Review of a minibinder against a Sulfurimonas uracil-DNA glycosylase

The target was uracil-DNA glycosylase from an unclassified Sulfurimonas.

Target sequence: MSAAVKIDADIKRFGKRLQDAVVVADAANFYAAKRTNTQRHNLQCYMQQMRALQPTLLLVGEAPGYNGCRLTGIPFSSEALVAEGVLEGSLFTAQHGYRVARPPYTREQSAGIVWEVLQKHRTAALCWNAFCFHPHGRGDPDSNRKPTSKEIDYAAPFLRRLLALFPSVTTVVAVGNSAEEALKRLQISHTKVRHPARGGKPAFTAGMEALLACR

Starting binder: VTEEEEDEFYRRQRGSSRVLKNIAEIQFELEHGLDPEPDWDPEYRELFDAAAAGDPAALAEFERRT

Here is the predicted structure of the unmutated complex.
Amino acid sequence: MSAAVKIDADIKRFGKRLQDAVVVADAANFYAAKRTNTQRHNLQCYMQQMRALQPTLLLVGEAPGYNGCRLTGIPFSSEALVAEGVLEGSLFTAQHGYRVARPPYTREQSAGIVWEVLQKHRTAALCWNAFCFHPHGRGDPDSNRKPTSKEIDYAAPFLRRLLALFPSVTTVVAVGNSAEEALKRLQISHTKVRHPARGGKPAFTAGMEALLACR
Amino acid sequence: VTEEEEDEFYRRQRGSSRVLKNIAEIQFELEHGLDPEPDWDPEYRELFDAAAAGDPAALAEFERRT
Repeated sequence: MSAAVKIDADIKRFGKRLQDAVVVADAANFYAAKRTNTQRHNLQCYMQQMRALQPTLLLVGEAPGYNGCRLTGIPFSSEALVAEGVLEGSLFTAQHGYRVARPPYTREQSAGIVWEVLQKHRTAALCWNAFCFHPHGRGDPDSNRKPTSKEIDYAAPFLRRLLALFPSVTTVVAVGNSAEEALKRLQISHTKVRHPARGGKPAFTAGMEALLACR
Repeated sequence: VTEEEEDEFYRRQRGSSRVLKNIAEIQFELEHGLDPEPDWDPEYRELFDAAAAGDPAALAEFERRT
């Protein structure tokens, strides 16, 4: 089996394991839908594109937001980013097989800030979350809560498998204090940047630019 | 914060607009010492305070940035 065929099979298997994961009532496995699943399909496209790009950076957030990754399947993305593309359209979009939403597109501030910096520096980065399913307030799927330590532990095999599938990654970046707390708990070596949300855009931008300059 | 308090918070926000939910979440976290990113850019903090106080221009701008 060629290396390219093997990596594609491993990516599909990763998606299957996500599909089969079981979460509590106040979390959503948005990769789980039985038939056509936009999020699982888009994640497969993303992992295939990123594998070809051989990224050196993995950006790790805390958990999917209901207005971003829950909808697209891709961490640090939004419907708008997937539809419009980043890196001059070389990543995402229907042209590269992604399933794009119907307009008007939802947007997510954190995803927008992340890709603004990455695009300015012409960099593709692999993105993930410490908890890869959507934790929400009980009875309100359109909310975000902090994942529990048990949820971080439950999702850890997916993060470790992602790292194994992307051996080009040499630097794991915790995006914010909550992601750093999770990576410390999991004993995964990392550096940290300030989370872009809540007035963090200048510090996130400076932290990312310092990191990219050292490469 | 207890599980019961957190559940009540989310129950109260059900049906609110996205921007109002975001403001309420931030207020809840600030009230309970749960702000995960306490070092805010001062301009953003001023915008948030004005939006939370109900200033329509600040609310619209906060929504654009959120």

Nothing was assayed, so every structure and every effect on binding described here is a model's prediction.

The first variant, Y44E/T66I, appeared to impair predicted binding severely and was dropped. Tyr44, in the binder's third helix, had rested against target Arg198 and Gly199, while the terminal Thr66 had shared a backbone hydrogen bond with target Gln109. The variant had no reliable placement. Since isoleucine retains the backbone groups, loss of the aromatic ring seemed the likelier cause.

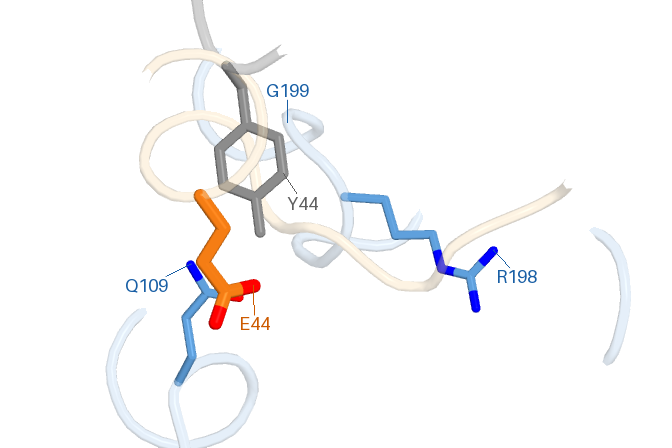
Y44E overlaid on the starting pose near Gln109, Arg198 and Gly199, with the old side chain gray, the new one orange and target residues blue. Here and below, any dashes link polar atoms that lie close in one sampled model; the description keeps to bonds found in a majority of the models.

E37P/Y44L was expected to come out far behind the working design, still the starting sequence. Binder loop residue Glu37 had formed a salt bridge with target Arg194 and hydrogen-bonded to the backbone of Asn177. Proline lacks the carboxylate and constrains the loop, and leucine cannot reproduce the flat face of Tyr44. Either could explain why no dependable pose emerged.

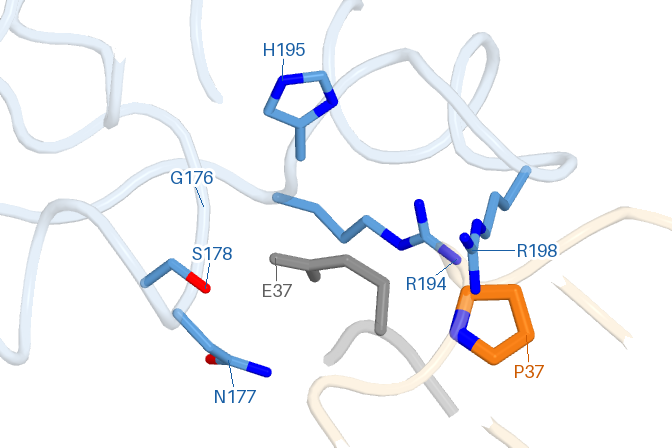
E37P overlaid on the starting pose near target Asn177, Arg194 and His195.

In simulations of the complex, Y10F/D41T was predicted to bind more favorably, and it became the working design. In the binder's first helix, Tyr10 had lain against target Gly137 and Ser143 and hydrogen-bonded to the Asn144 backbone. Phe10 gave up that bond but extended its packing to Asn144 and Arg145, perhaps fitting better without the hydroxyl. In the binder loop, Thr41 only grazed target Gly199, losing Asp41's backbone bond there and its packing on Pro202. Elsewhere, binder Arg18 and Pro36 gained packing on target Tyr66 and Arg198 respectively, while Arg14 and Asp39 lost hydrogen bonds. Neither replacement could be credited alone.

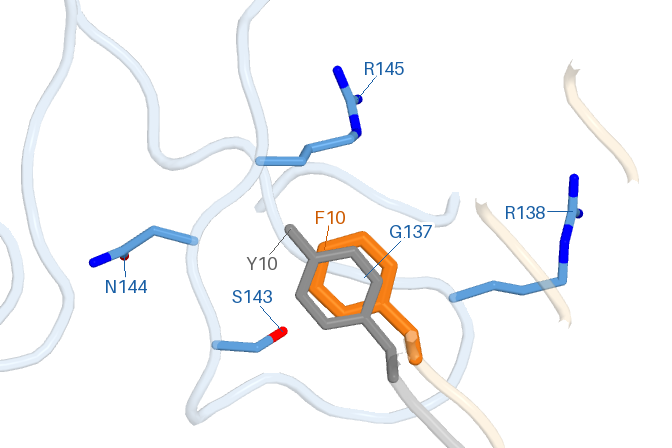
Y10F beside target Gly137, Ser143, Asn144 and Arg145.

For E25D/E29N, the predicted verdict was a large impairment. Both positions lay in the binder's second helix, where Glu25 had merely brushed target Asn144 but Glu29 had formed a salt bridge with Arg198. The variant could not be placed with confidence. A shorter, neutral asparagine probably served the arginine poorly, and both new residues also favor helices less than glutamate does.

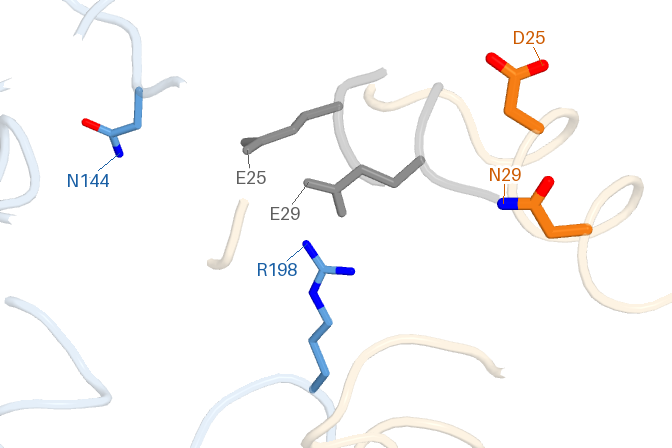
E25D/E29N overlaid on the working design's pose near target Asn144 and Arg198.

E37A/D39S appeared to weaken modelled binding greatly. Binder Glu37 and Asp39 had each paired with target Arg194, and Glu37 had also contacted Asn177 and His195. Alanine and serine removed both charges, and no convincing pose remained. This suggested that Arg194 needed an acidic partner, without showing which acid mattered more.

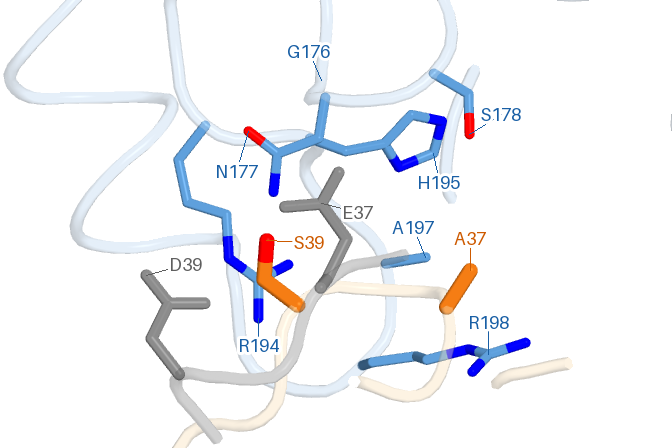
E37A/D39S overlaid on the working design's pose near target Asn177, Arg194 and His195.

If tested, F10Y/P36K was predicted to fall behind the working design. Binder Tyr10 recovered its hydrogen bond to the target Asn144 backbone but stopped packing on that residue. In the binder loop, Lys36 kept the backbone bond to Asn177 and found a salt bridge with target Glu62, but lost proline's packing on Arg198. The added polar contacts apparently did not repay the lost packing or loop rigidity.

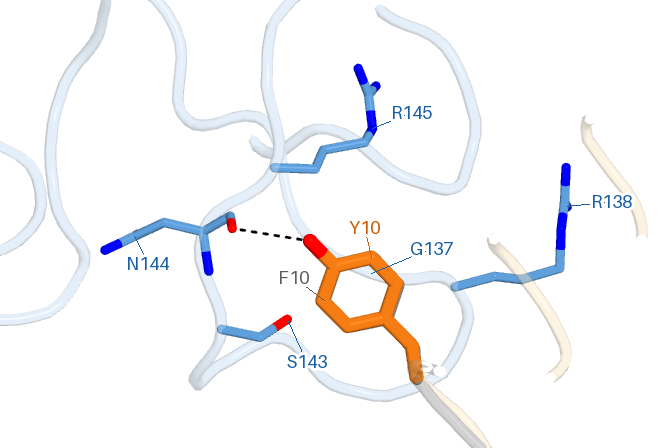
F10Y beside target Gly137, Ser143, Asn144 and Arg145.

The E6Q/I26Y variant was computed to bind more favorably and was carried forward as the working design. Gln6, in the binder's first helix, skimmed target Arg145 just as glutamate had. Tyr26, in the second helix, packed on target Arg198 as isoleucine had. The contacts therefore did not explain the gain. An aromatic ring can make a cation–π interaction with arginine, a plausible benefit, but Gln6 may also have contributed.

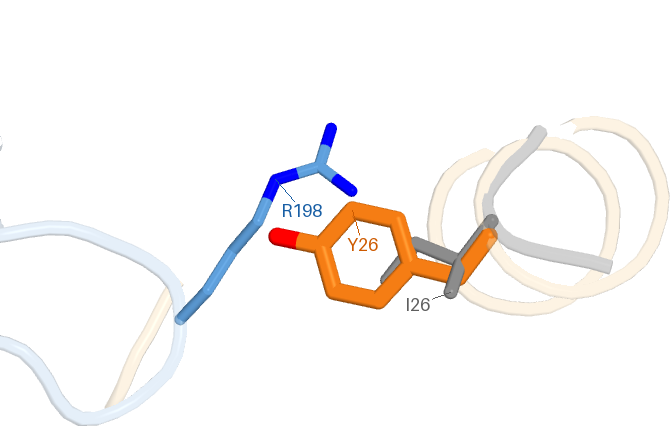
I26Y beside target Arg198.

Introducing D7F/K21R brought a large predicted impairment. Asp7, in the binder's first helix, had formed a salt bridge with target Arg138, whereas Phe7 only packed against it. Arg21, in the second helix, preserved lysine's salt bridge with target Asp140 and hydrogen bond to the Asp142 backbone. Binder Glu3 also lost its bridge to Arg138, and Phe10 lost packing on Ser143 and Asn144. New contacts between binder Arg65 and target Gln109 did not compensate. The damage seemed to center on Arg138.

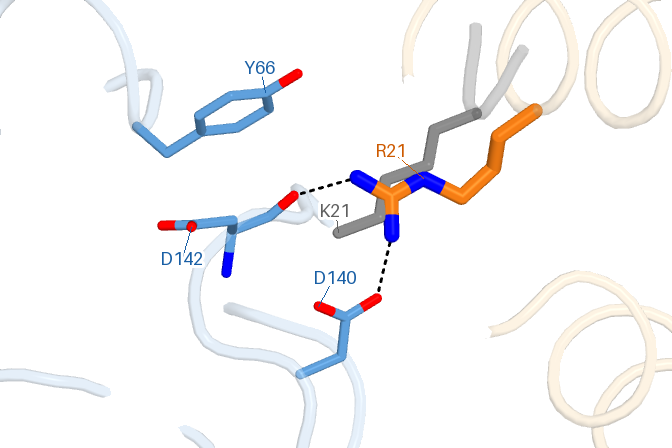
K21R beside target Tyr66, Asp140 and Asp142.

E25Q/D39W appeared to impair computed binding heavily. Binder Glu25 had been at the fringe of target Asn144 and Arg198, while Asp39 had held a salt bridge with Arg194. No trustworthy pose was found. Exchanging that small loop acid for a bulky, neutral tryptophan looked more disruptive than the mild change at position 25.

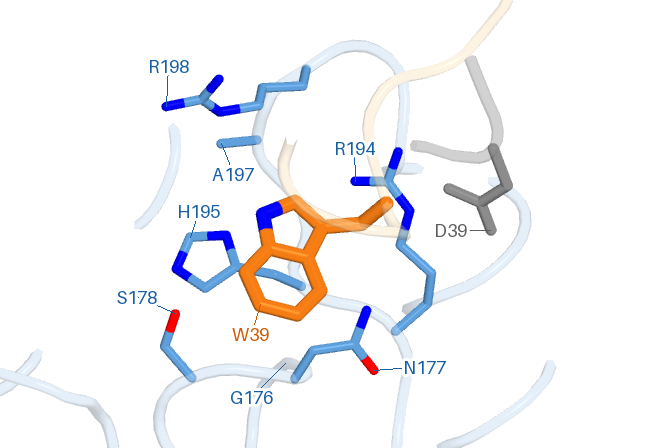
D39W overlaid on the working design's pose near target Asn177, Arg194 and Arg198.

R14A/D39W was expected to finish well behind the working design. Alanine shortened Arg14, a binder loop residue that had leaned on target Gly139, and tryptophan again removed the acid facing Arg194. The placement was again uncertain. The same result with a different companion replacement cast suspicion on Trp39, although lost charge and added bulk could not be told apart.

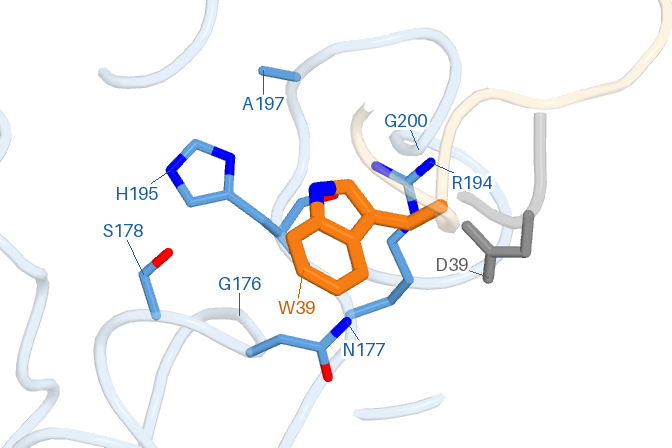
D39W overlaid on the working design's pose near target Asn177, Arg194 and His195.

In simulations, F10Y/Y26I was predicted to bind less favorably than the working design. It restored the starting residues at these binder positions while keeping Gln6 and Thr41. Tyr10 once more traded packing on target Asn144 for a backbone hydrogen bond, and Ile26 still touched target Arg198. The decline suggested that Phe10, Tyr26 or both had contributed to the earlier gains.

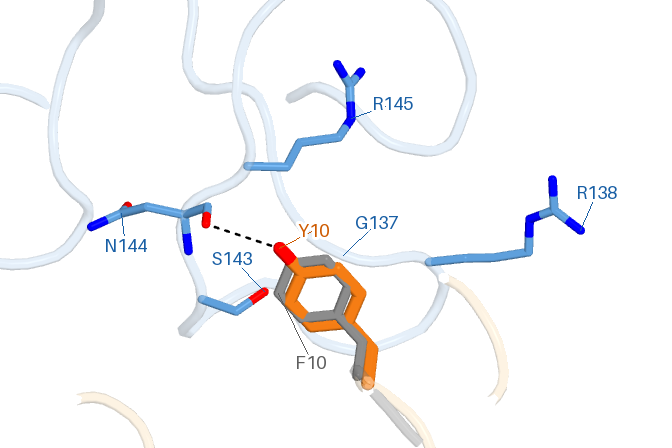
F10Y beside target Gly137, Ser143, Asn144 and Arg145.

The computed verdict on E3A/D7W was a severe impairment. Glu3 and Asp7, a turn apart on the binder's first helix, had both formed salt bridges with target Arg138. Ala3 made no lasting contact, and Trp7 offered only packing. Even a large aromatic ring seemed a poor substitute for charge pairing at this arginine.

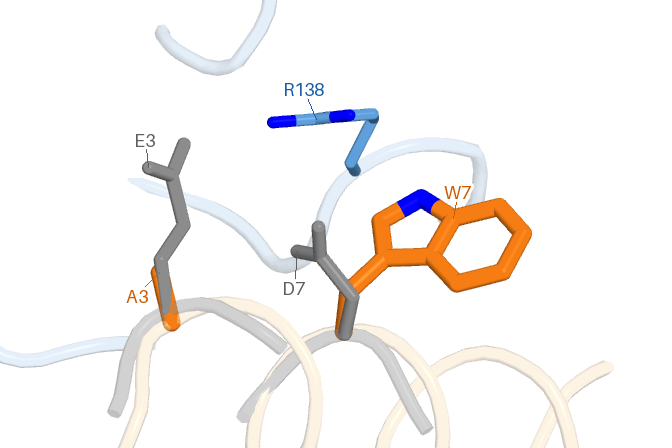
E3A/D7W beside target Arg138.

D7Q/P38T appeared to reduce predicted binding sharply. Binder Gln7 lay against target Arg138 without a salt bridge. In the binder loop, Pro38 had lightly touched target Asn177, and Thr38 had no steady contact. Removing proline may have loosened the loop, but with phenylalanine, tryptophan and glutamine all faring badly at position 7, the missing charge was the common thread.

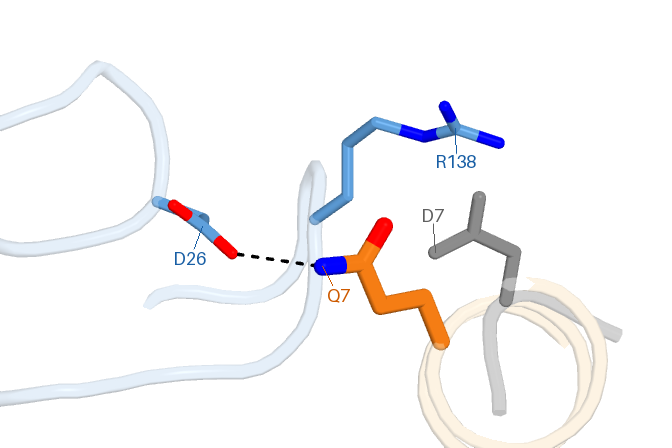
D7Q near target Asp26 and Arg138.

E3T/Q13A was predicted to trail the working design. In the binder's first helix, Thr3 only brushed target Arg138, giving up glutamate's salt bridge, and Ala13 lost glutamine's faint contact with target Asp140. Binder Phe10 also stopped packing on Asn144. The setback was smaller than in the variants lacking Asp7, which hinted that Glu3 was the supporting member of the pair.

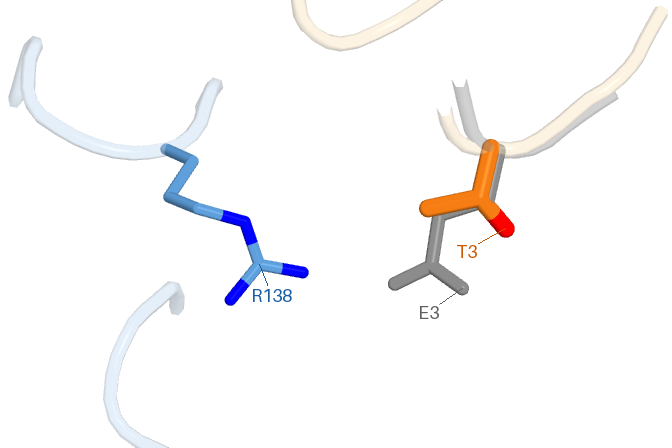
E3T beside target Arg138.

The E29K/P36I variant was computed to bind far less favorably. Binder Glu29 had paired with target Arg198, and Pro36 had packed on that arginine while hydrogen-bonding through its backbone to Asn177. The variant had no credible pose. Lysine probably introduced repulsion where there had been attraction, and isoleucine may have relaxed the loop.

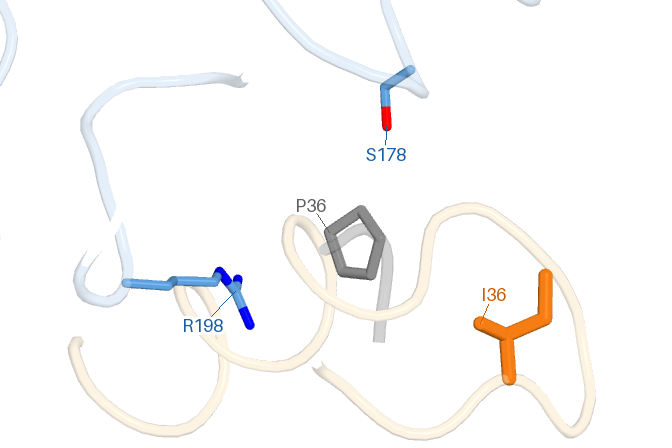
P36I overlaid on the working design's pose near target Ser178 and Arg198.

The best design overall carried E6Q/Y10F/I26Y/D41T. It was predicted to bind better than the start, with a confidently modelled interface.

Final binder: VTEEEQDEFFRRQRGSSRVLKNIAEYQFELEHGLDPEPDWTPEYRELFDAAAAGDPAALAEFERRT

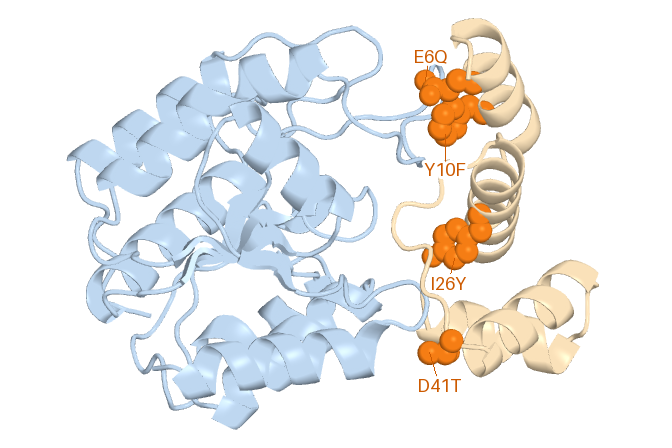
The final complex, with the target pale blue, the binder pale orange and side chains that differ from the start as orange spheres.

For this target, the predictions favored acidic partners for its loop arginines: binder Asp7 and Glu3 for Arg138, Glu37 and Asp39 for Arg194, and Glu29 for Arg198. Arg198 was also paired with binder Asp35 and packed against Tyr26, Pro36, Trp40 and Tyr44, which argued for aromatic or proline rings around it. Asp35 and Trp40 were never varied. The favored designs placed phenylalanine at position 10, against target Gly137 and Ser143 to Arg145, and kept a basic residue, Lys21, opposite target Asp140.

The predictions argued against neutralizing or reversing those acids, whether with small, polar or aromatic side chains, against removing the ring at position 44 or the loop prolines, and against trading packing for extra polar contacts. Because every variant combined replacements, the recurring patterns at positions 7 and 39 deserve more weight than any single result.